# Nanobody replacements against an LprI-like protein

The target is a lysozyme inhibitor LprI-like N-terminal domain-containing protein from Paracoccaceae.

Target sequence: MSEEDGGETTLGMSMCNNAEAEYWDKLLNEEYRETMVWAKASDQDDQEYFPGFANRANALRDAQRAWIAFRDAECALDYAVWGAGSMRHIAGTGCIMTLTAERTIQLRQKRGFFE

Starting nanobody, numbered sequentially along the chain: QVQLVESGGGLVQAGDSLRLSCAASGRTSSLAVMAWFRQAPGKEREFVAAISWSGGSTYYADSVRGRFTISKDNAKNTVNLRMNSLKSEDTAIYYCAAVQMYDEDMLGEPDLYNYWGQGTQVTVSS

Predicted starting complex, target first:
Amino acid sequence: MSEEDGGETTLGMSMCNNAEAEYWDKLLNEEYRETMVWAKASDQDDQEYFPGFANRANALRDAQRAWIAFRDAECALDYAVWGAGSMRHIAGTGCIMTLTAERTIQLRQKRGFFE
Amino acid sequence: QVQLVESGGGLVQAGDSLRLSCAASGRTSSLAVMAWFRQAPGKEREFVAAISWSGGSTYYADSVRGRFTISKDNAKNTVNLRMNSLKSEDTAIYYCAAVQMYDEDMLGEPDLYNYWGQGTQVTVSS
Repeated sequence: MSEEDGGETTLGMSMCNNAEAEYWDKLLNEEYRETMVWAKASDQDDQEYFPGFANRANALRDAQRAWIAFRDAECALDYAVWGAGSMRHIAGTGCIMTLTAERTIQLRQKRGFFE
Repeated sequence: QVQLVESGGGLVQAGDSLRLSCAASGRTSSLAVMAWFRQAPGKEREFVAAISWSGGSTYYADSVRGRFTISKDNAKNTVNLRMNSLKSEDTAIYYCAAVQMYDEDMLGEPDLYNYWGQGTQVTVSS
């Protein structure tokens, strides 16, 4: 039984949000790997003469770990705003989808600036 | 957003085999790596094995290479650790861990992993 009269519509929207989030999760993982390859290569280029500035890979890893924690917390907030209401599933999954897509683009732009 | 539950621990004798399982639930489609760590009394948590989710590549600590096998079951969102030729030195709490980003050089670092299970005890008596 759905939670509300519109529960089937709410479930459908939540499933669409989840499917899109999965698509962007795959793209984010790919973009993270590509950006990490660039970061490690750039750090290696600096290792001989500028070792104190060869920290791109560590910074990227730290930033991504923090961002994942942020996304999880922010989207938990969006979910919690609706209490027991059926919109909580749409808000939570929509948040995940949107933030994941935005992060993928951000990482692509960081590497793209240097290409 | 991801919950991990370990199972399969127990008391065994040296030379025995044991199979640990880690079931993942929640937003599991975004996971990139799942891994096993262990912590013996009075020691720090140490890497045991990891498996990449999409490619199935496996990674092992030197102390377990050749004895332990990590594998995954995509249909059940489960990662297994088959532990053969167990030694008393393998006694520890075994933790399942997972992360949404893939960094091959950092797989052995606990700080890479965002999600952790509660652990399952493995005791190997001699």

Every structure and outcome here comes from computer prediction, not from laboratory measurement.

## Trial 1: arginine 27 to valine, serine 30 to valine, glutamine 100 to histidine, methionine 101 to threonine

Which way does predicted binding move with these CDR1 and CDR3 replacements? Downward. Neither the start nor the variant docks convincingly, so contacts cannot explain the drop. The start remains the running best.

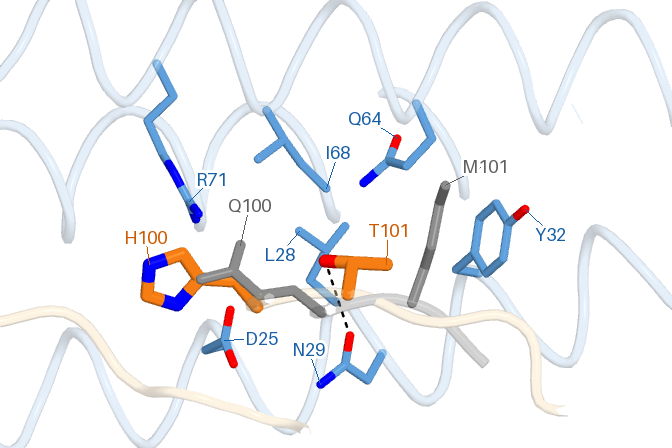
Methionine 101 to threonine and glutamine 100 to histidine near target Asn29, Tyr32 and Arg71, with old side chains gray, new ones orange and target residues blue. The close-ups each come from a single predicted structure, whose polar contacts are dashed; the text goes by what most predictions agree on, which may be fewer bonds.

## Trial 2: methionine 101 to arginine

Can this CDR3 replacement be made without losing binding? No, predicted binding drops. A hydrophobic side chain becomes positively charged, but without a reliable pose its partners are unknown. Met101 stays.

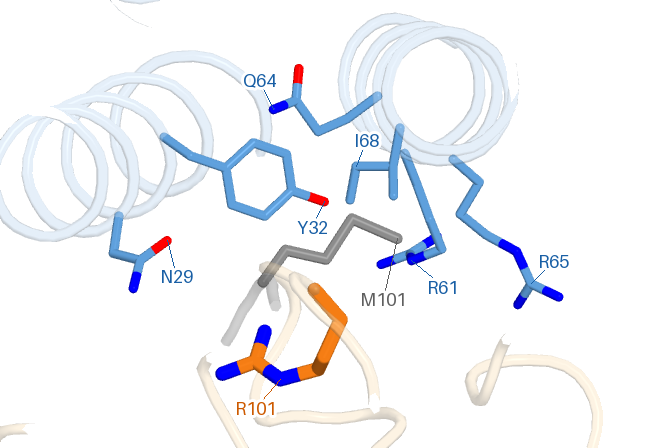
Methionine 101 to arginine near target Tyr32, Arg61 and Arg65.

## Trial 3: aspartate 103 to serine, leucine 112 to proline, tyrosine 113 to serine, tyrosine 115 to phenylalanine

Is this CDR3 set an upgrade? No, a predicted downgrade, and it is discarded. It removes a charge and an aromatic ring and adds a rigid proline, but the docking is too uncertain to assign a cause.

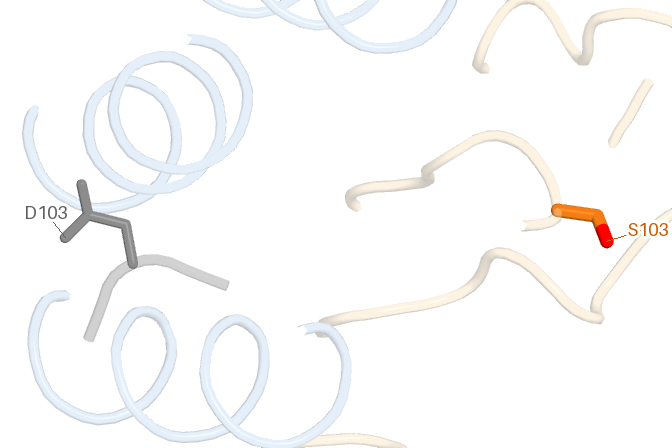
Aspartate 103 to serine, with the old binder overlaid on the new pose and no target residue close enough to draw.

## Trial 4: serine 29 to leucine, aspartate 103 to tryptophan, leucine 112 to phenylalanine, tyrosine 113 to proline

What do these replacements do to binding? They impair it in the prediction. The extra hydrophobic bulk in CDR1 and CDR3 produces no dependable interface, and the start is retained.

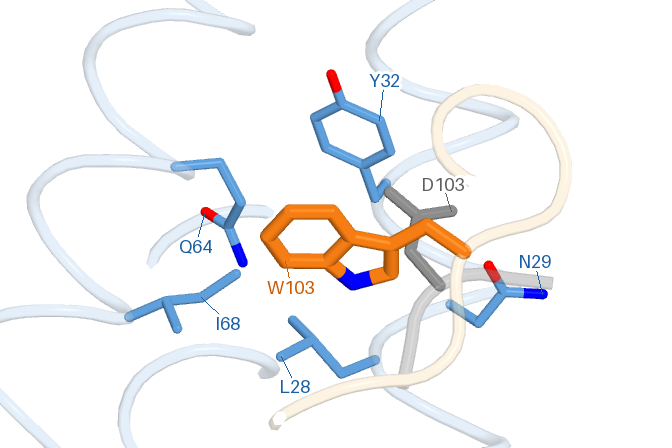
Aspartate 103 to tryptophan near target Asn29, Tyr32 and Ile68, with the old binder overlaid on the new pose.

## Trial 5: aspartate 103 to asparagine

How does this CDR3 replacement look for binding? Poor: modelled binding deteriorates. Asparagine keeps the shape without the charge, which hints that the charge matters, though no trustworthy contacts show why. Asp103 stays.

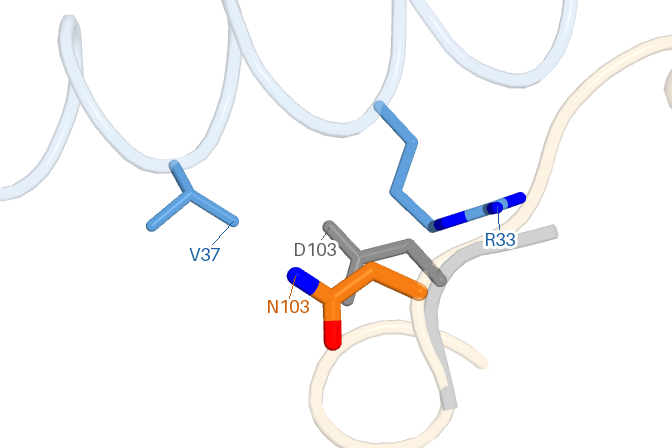
Aspartate 103 to asparagine near target Arg33 and Val37, with the old binder overlaid on the new pose.

## Trial 6: tyrosine 102 to tryptophan, aspartate 111 to tyrosine

Where does predicted binding go with this CDR3 pair? Sharply upward, and the variant becomes the running best. A credible pose appears, with binder Trp102 resting against target Arg33. Binder Tyr111 lies against target Arg65, hydrogen-bonds to it through the backbone, and also hydrogen-bonds to target Asp62.

Aromatic rings pair well with arginine's flat, charged end, which may explain the gain. Neither replacement can be credited alone.

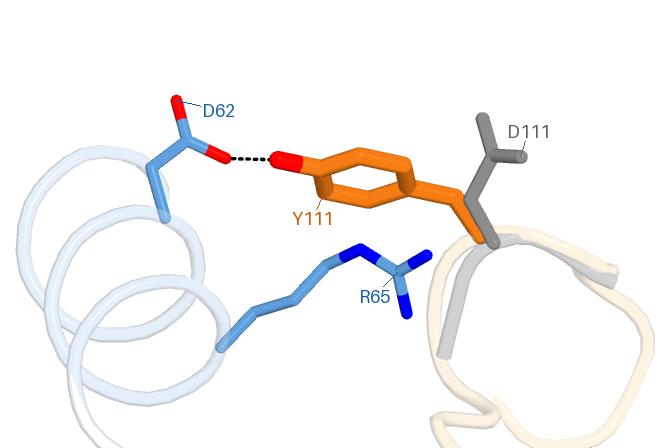
Aspartate 111 to tyrosine beside target Asp62 and Arg65.

## Trial 7: serine 30 to lysine

Is this CDR1 replacement safe for binding? No, predicted binding falls steeply, so Ser30 stays. The serine sits against target Asp25, and with lysine the pose becomes unreliable. A positive side chain might seem suited to that acid, but target Arg71 is also nearby and could repel it in this design.

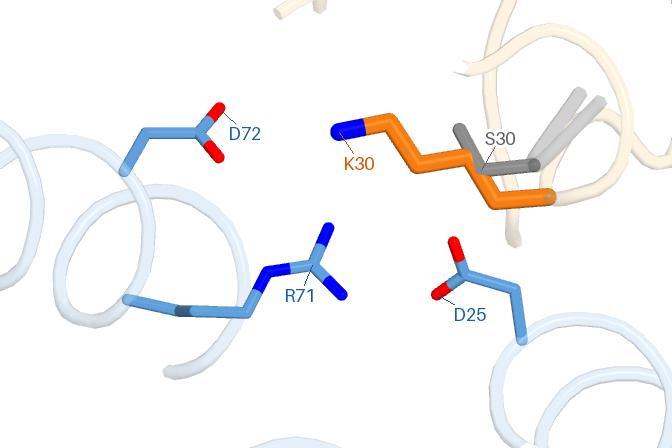
Serine 30 to lysine near target Asp25, Arg71 and Asp72.

## Trial 8: tyrosine 113 to aspartate

Does this CDR3 replacement count as an upgrade? No, it is a large predicted downgrade, with no convincing pose. Binder Tyr113 makes a backbone hydrogen bond to target Arg65, which aspartate could in principle keep, so the contacts do not explain the loss. The ring, which is retained, may support the loop's shape.

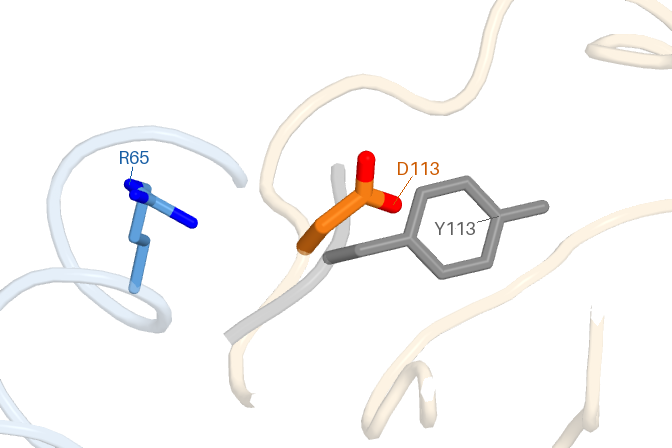
Tyrosine 113 to aspartate near target Arg65, with the variant overlaid on the earlier pose.

## Trial 9: serine 29 to isoleucine, aspartate 103 to glycine, tyrosine 111 to histidine, tyrosine 115 to threonine

What effect does this set have on binding? It badly impairs predicted binding and is rejected. In the running best, Ser29 touches target Glu22, Asp103 forms salt bridges with target Lys40 and Arg61, Tyr111 engages target Asp62 and Arg65, and Tyr115 hydrogen-bonds to target Asp72. The variant has no settled pose. Losing the salt bridges is a plausible cause, but the other replacements may contribute.

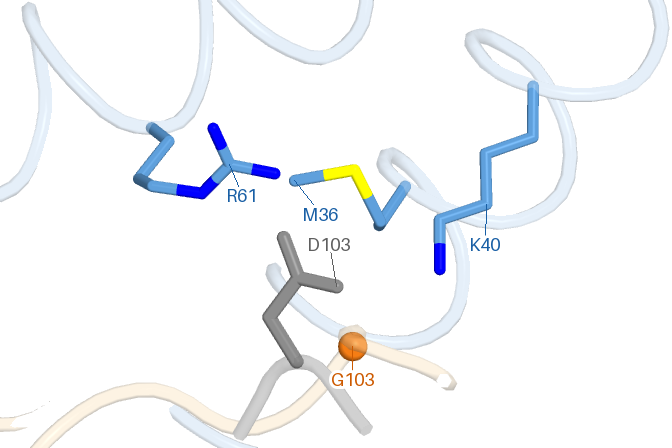
Aspartate 103 to glycine near target Met36, Lys40 and Arg61.

## Trial 10: glutamine 100 to glutamate

What is the outlook for this CDR3 replacement? Promising: predicted binding improves, and Glu100 joins the running best. The glutamine hydrogen-bonds to target Asn29 and Arg71, whereas glutamate forms a salt bridge with Arg71 and leans on target Ile68. Elsewhere, binder Leu31 gains a backbone hydrogen bond to Asn29, and binder Asn114 loses its packing against Ile68.

The two side chains have similar reach, so the gain probably comes from giving the arginine an oppositely charged partner.

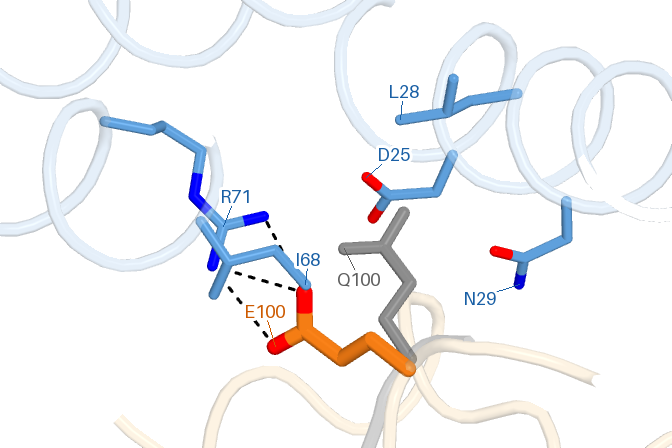
Glutamine 100 to glutamate near target Asn29, Ile68 and Arg71.

## Trial 11: serine 29 to histidine, aspartate 105 to glutamate

Which direction does predicted binding take with this pair? Downward, so neither is kept. In CDR1, His29 preserves the serine's contact with target Glu22 and hydrogen bond to target Asp25. In CDR3, Glu105 preserves the salt bridge with target Lys40.

Binder Leu31 loses its backbone bond to target Asn29, while binder Asn114 regains contact with target Ile68 and binder Tyr115 hydrogen-bonds to target Arg71. The larger side chains may shift the loops, but these mixed changes give no clear explanation.

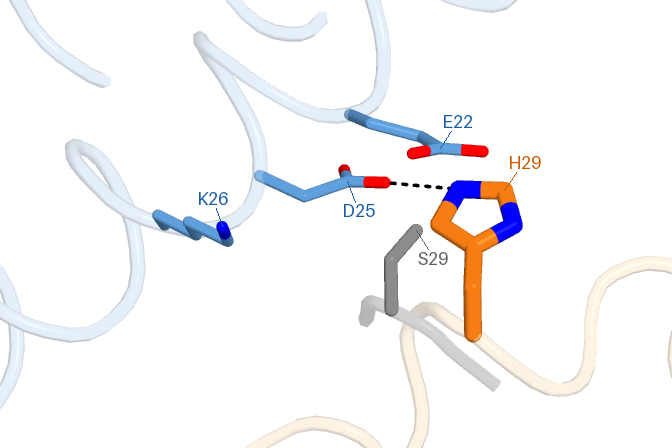
Serine 29 to histidine near target Glu22, Asp25 and Lys26.

## Trial 12: glutamate 100 to phenylalanine, tryptophan 102 to phenylalanine, tyrosine 111 to glycine, leucine 112 to phenylalanine

Can this CDR3 set be adopted without risk to binding? No, expected binding drops heavily and the pose becomes uncertain, so the running best stands. Phe100 cannot form a salt bridge with target Arg71, and Phe102 offers target Arg33 a smaller ring. Gly111 removes a ring from target Arg65, which binder Leu112 only grazes. The lost charge is a likely contributor, though this trial does not isolate it.

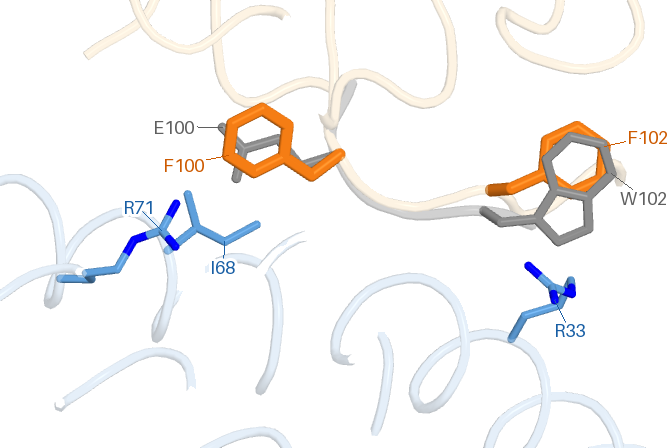
Glutamate 100 to phenylalanine and tryptophan 102 to phenylalanine near target Arg33, Ile68 and Arg71.

## Trial 13: serine 30 to lysine, serine 54 to aspartate, tyrosine 111 to glycine, asparagine 114 to histidine

Is this combination an upgrade? Yes, a predicted upgrade, and all four enter the running best. Binder Lys30 keeps the serine's backbone hydrogen bond to target Asn29, adds one to target Asp25 and presses against that residue, despite lying near the positive target Arg71. Position 54, in CDR2, has no lasting target contact before or after. Gly111 gives up the tyrosine's packing and backbone bond with target Arg65, and His114, like the asparagine, only brushes target Ile68.

Elsewhere, binder Ser29 gains packing against Asp25 and binder Met101 against target Arg61, while binder Arg27 leaves target Ile96.

No single replacement earns the credit, but the ring at 111 is evidently dispensable here. Lys30 fares very differently than in trial 7, perhaps because Glu100 now offsets the charge of Arg71, though its companion replacements could also be responsible.

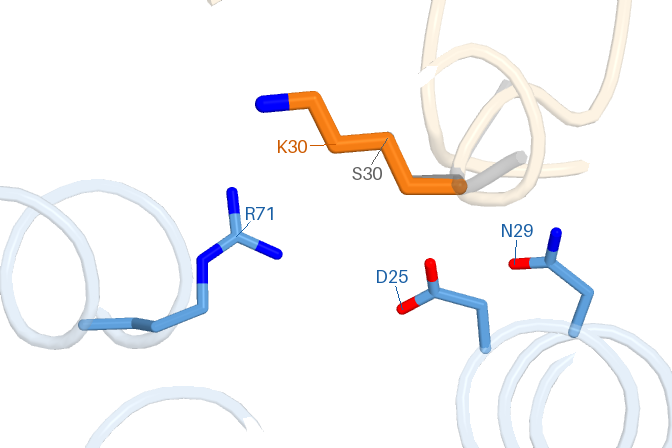
Serine 30 to lysine near target Asp25, Asn29 and Arg71.

## Trial 14: tryptophan 53 to serine

What does this CDR2 replacement do to binding? It leaves predicted binding about the same, probably because neither side chain holds a steady contact with the target. Binder Glu100 comes near the like-charged target Asp72, at no evident cost. The running best keeps Trp53.

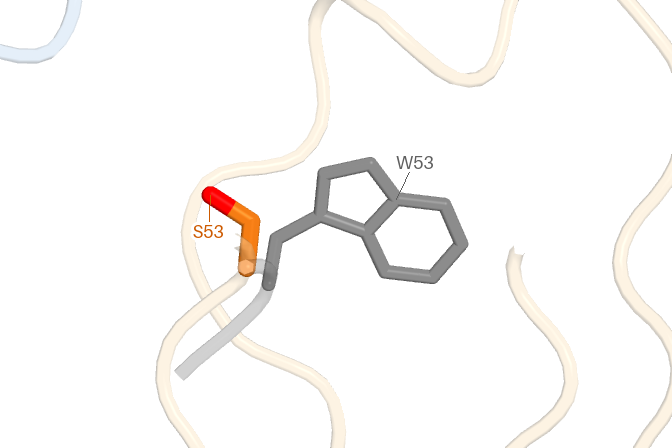
Tryptophan 53 to serine, with no target residue close enough to draw.

## Trial 15: glutamate 100 to leucine

How does binding look with this CDR3 replacement? Very poor: modelled binding deteriorates sharply and the docking is no longer reliable. Leucine could plausibly take over the packing against target Ile68, but not the salt bridge with target Arg71. Together with trial 10, this suggests that the charge matters more than hydrophobic contact. Glu100 stays.

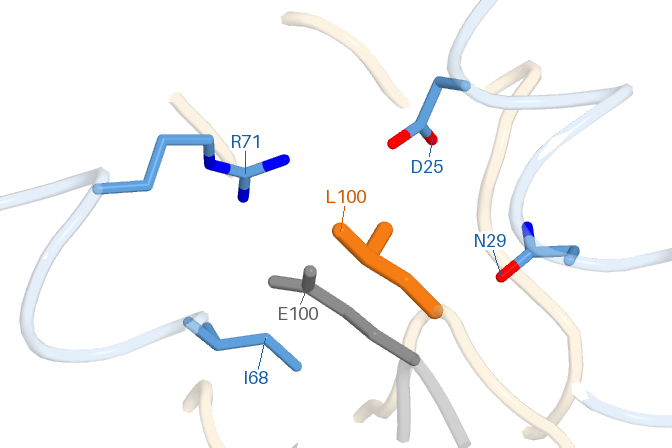
Glutamate 100 to leucine near target Asn29, Ile68 and Arg71.

## Trial 16: aspartate 103 to asparagine

Which way does predicted binding move when this CDR3 replacement is made in the current running best? Far downward, with no dependable pose. Binder Asp103 bridges target Lys40 and Arg61, both positive. Asparagine is nearly the same size but neutral, so the loss points to charge pairing, consistent with trial 5. Asp103 is retained.

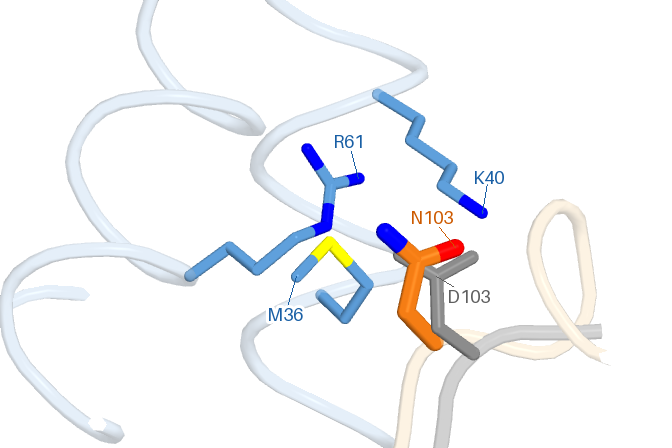
Aspartate 103 to asparagine near target Lys40 and Arg61, with the variant overlaid on the earlier pose.

## Trial 17: lysine 30 to leucine, glutamate 100 to aspartate, aspartate 105 to glutamate, methionine 106 to aspartate

Can these replacements be made without giving up binding? No, predicted binding falls a long way, the pose is in doubt, and the set is dropped. Leu30 puts a hydrophobic group where lysine meets target Asp25. Asp100 keeps its charge but may be too short to reach target Arg71. Glu105 lengthens a partner of target Lys40, and Asp106 replaces a methionine that lies against target Arg61. Their separate effects are unknown.

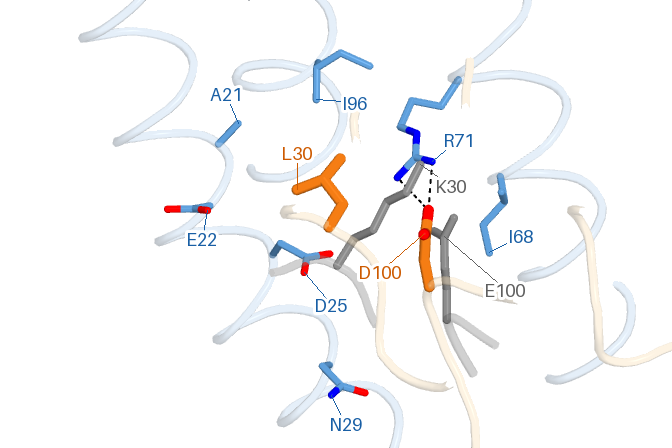
Lysine 30 to leucine and glutamate 100 to aspartate near target Asp25, Asn29, Ile68 and Arg71.

## The overall best design

The design from trial 13 is the overall best, with a confidently modelled interface and far better predicted binding than the start. It differs from the start by Lys30, Asp54, Glu100, Trp102, Gly111 and His114.

Final sequence: QVQLVESGGGLVQAGDSLRLSCAASGRTSKLAVMAWFRQAPGKEREFVAAISWDGGSTYYADSVRGRFTISKDNAKNTVNLRMNSLKSEDTAIYYCAAVEMWDEDMLGEPGLYHYWGQGTQVTVSS

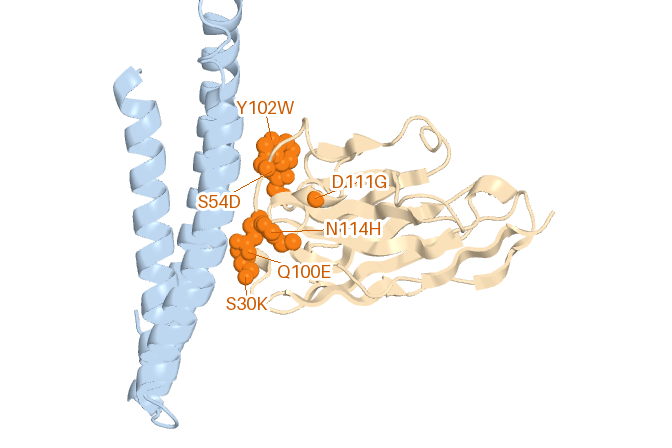
The final complex, with the target pale blue, the binder pale orange and side chains that differ from the start as orange spheres.

## What this target wants from a binder

The predictions favor acidic CDR3 side chains facing the positive residues on the target's helices. The best supported are binder Glu100, paired with target Arg71, and binder Asp103, paired with target Lys40 and Arg61. Binder Asp105 also pairs with Lys40.

Among these acids, the modelled interface uses large hydrophobic side chains. Binder Met101 lies against target Tyr32, Arg61, Gln64, Arg65 and Ile68, binder Trp102 against target Arg33, and binder Met106 against Arg61. Their individual contributions to this interface are not isolated.

In CDR1, the predictions favor polar and positive side chains toward the target's acids. Binder Arg27 forms a salt bridge with target Asp25, binder Ser29 meets target Glu22 and Asp25, and binder Lys30 and Leu31 make backbone hydrogen bonds to target Asn29. Binder positions 53 and 111 appear tolerant of small residues in this design.

The predictions argue against neutral side chains at binder positions 100 and 103, against replacing Tyr113 with aspartate, and against introducing Lys30 without the other replacements that accompany it here.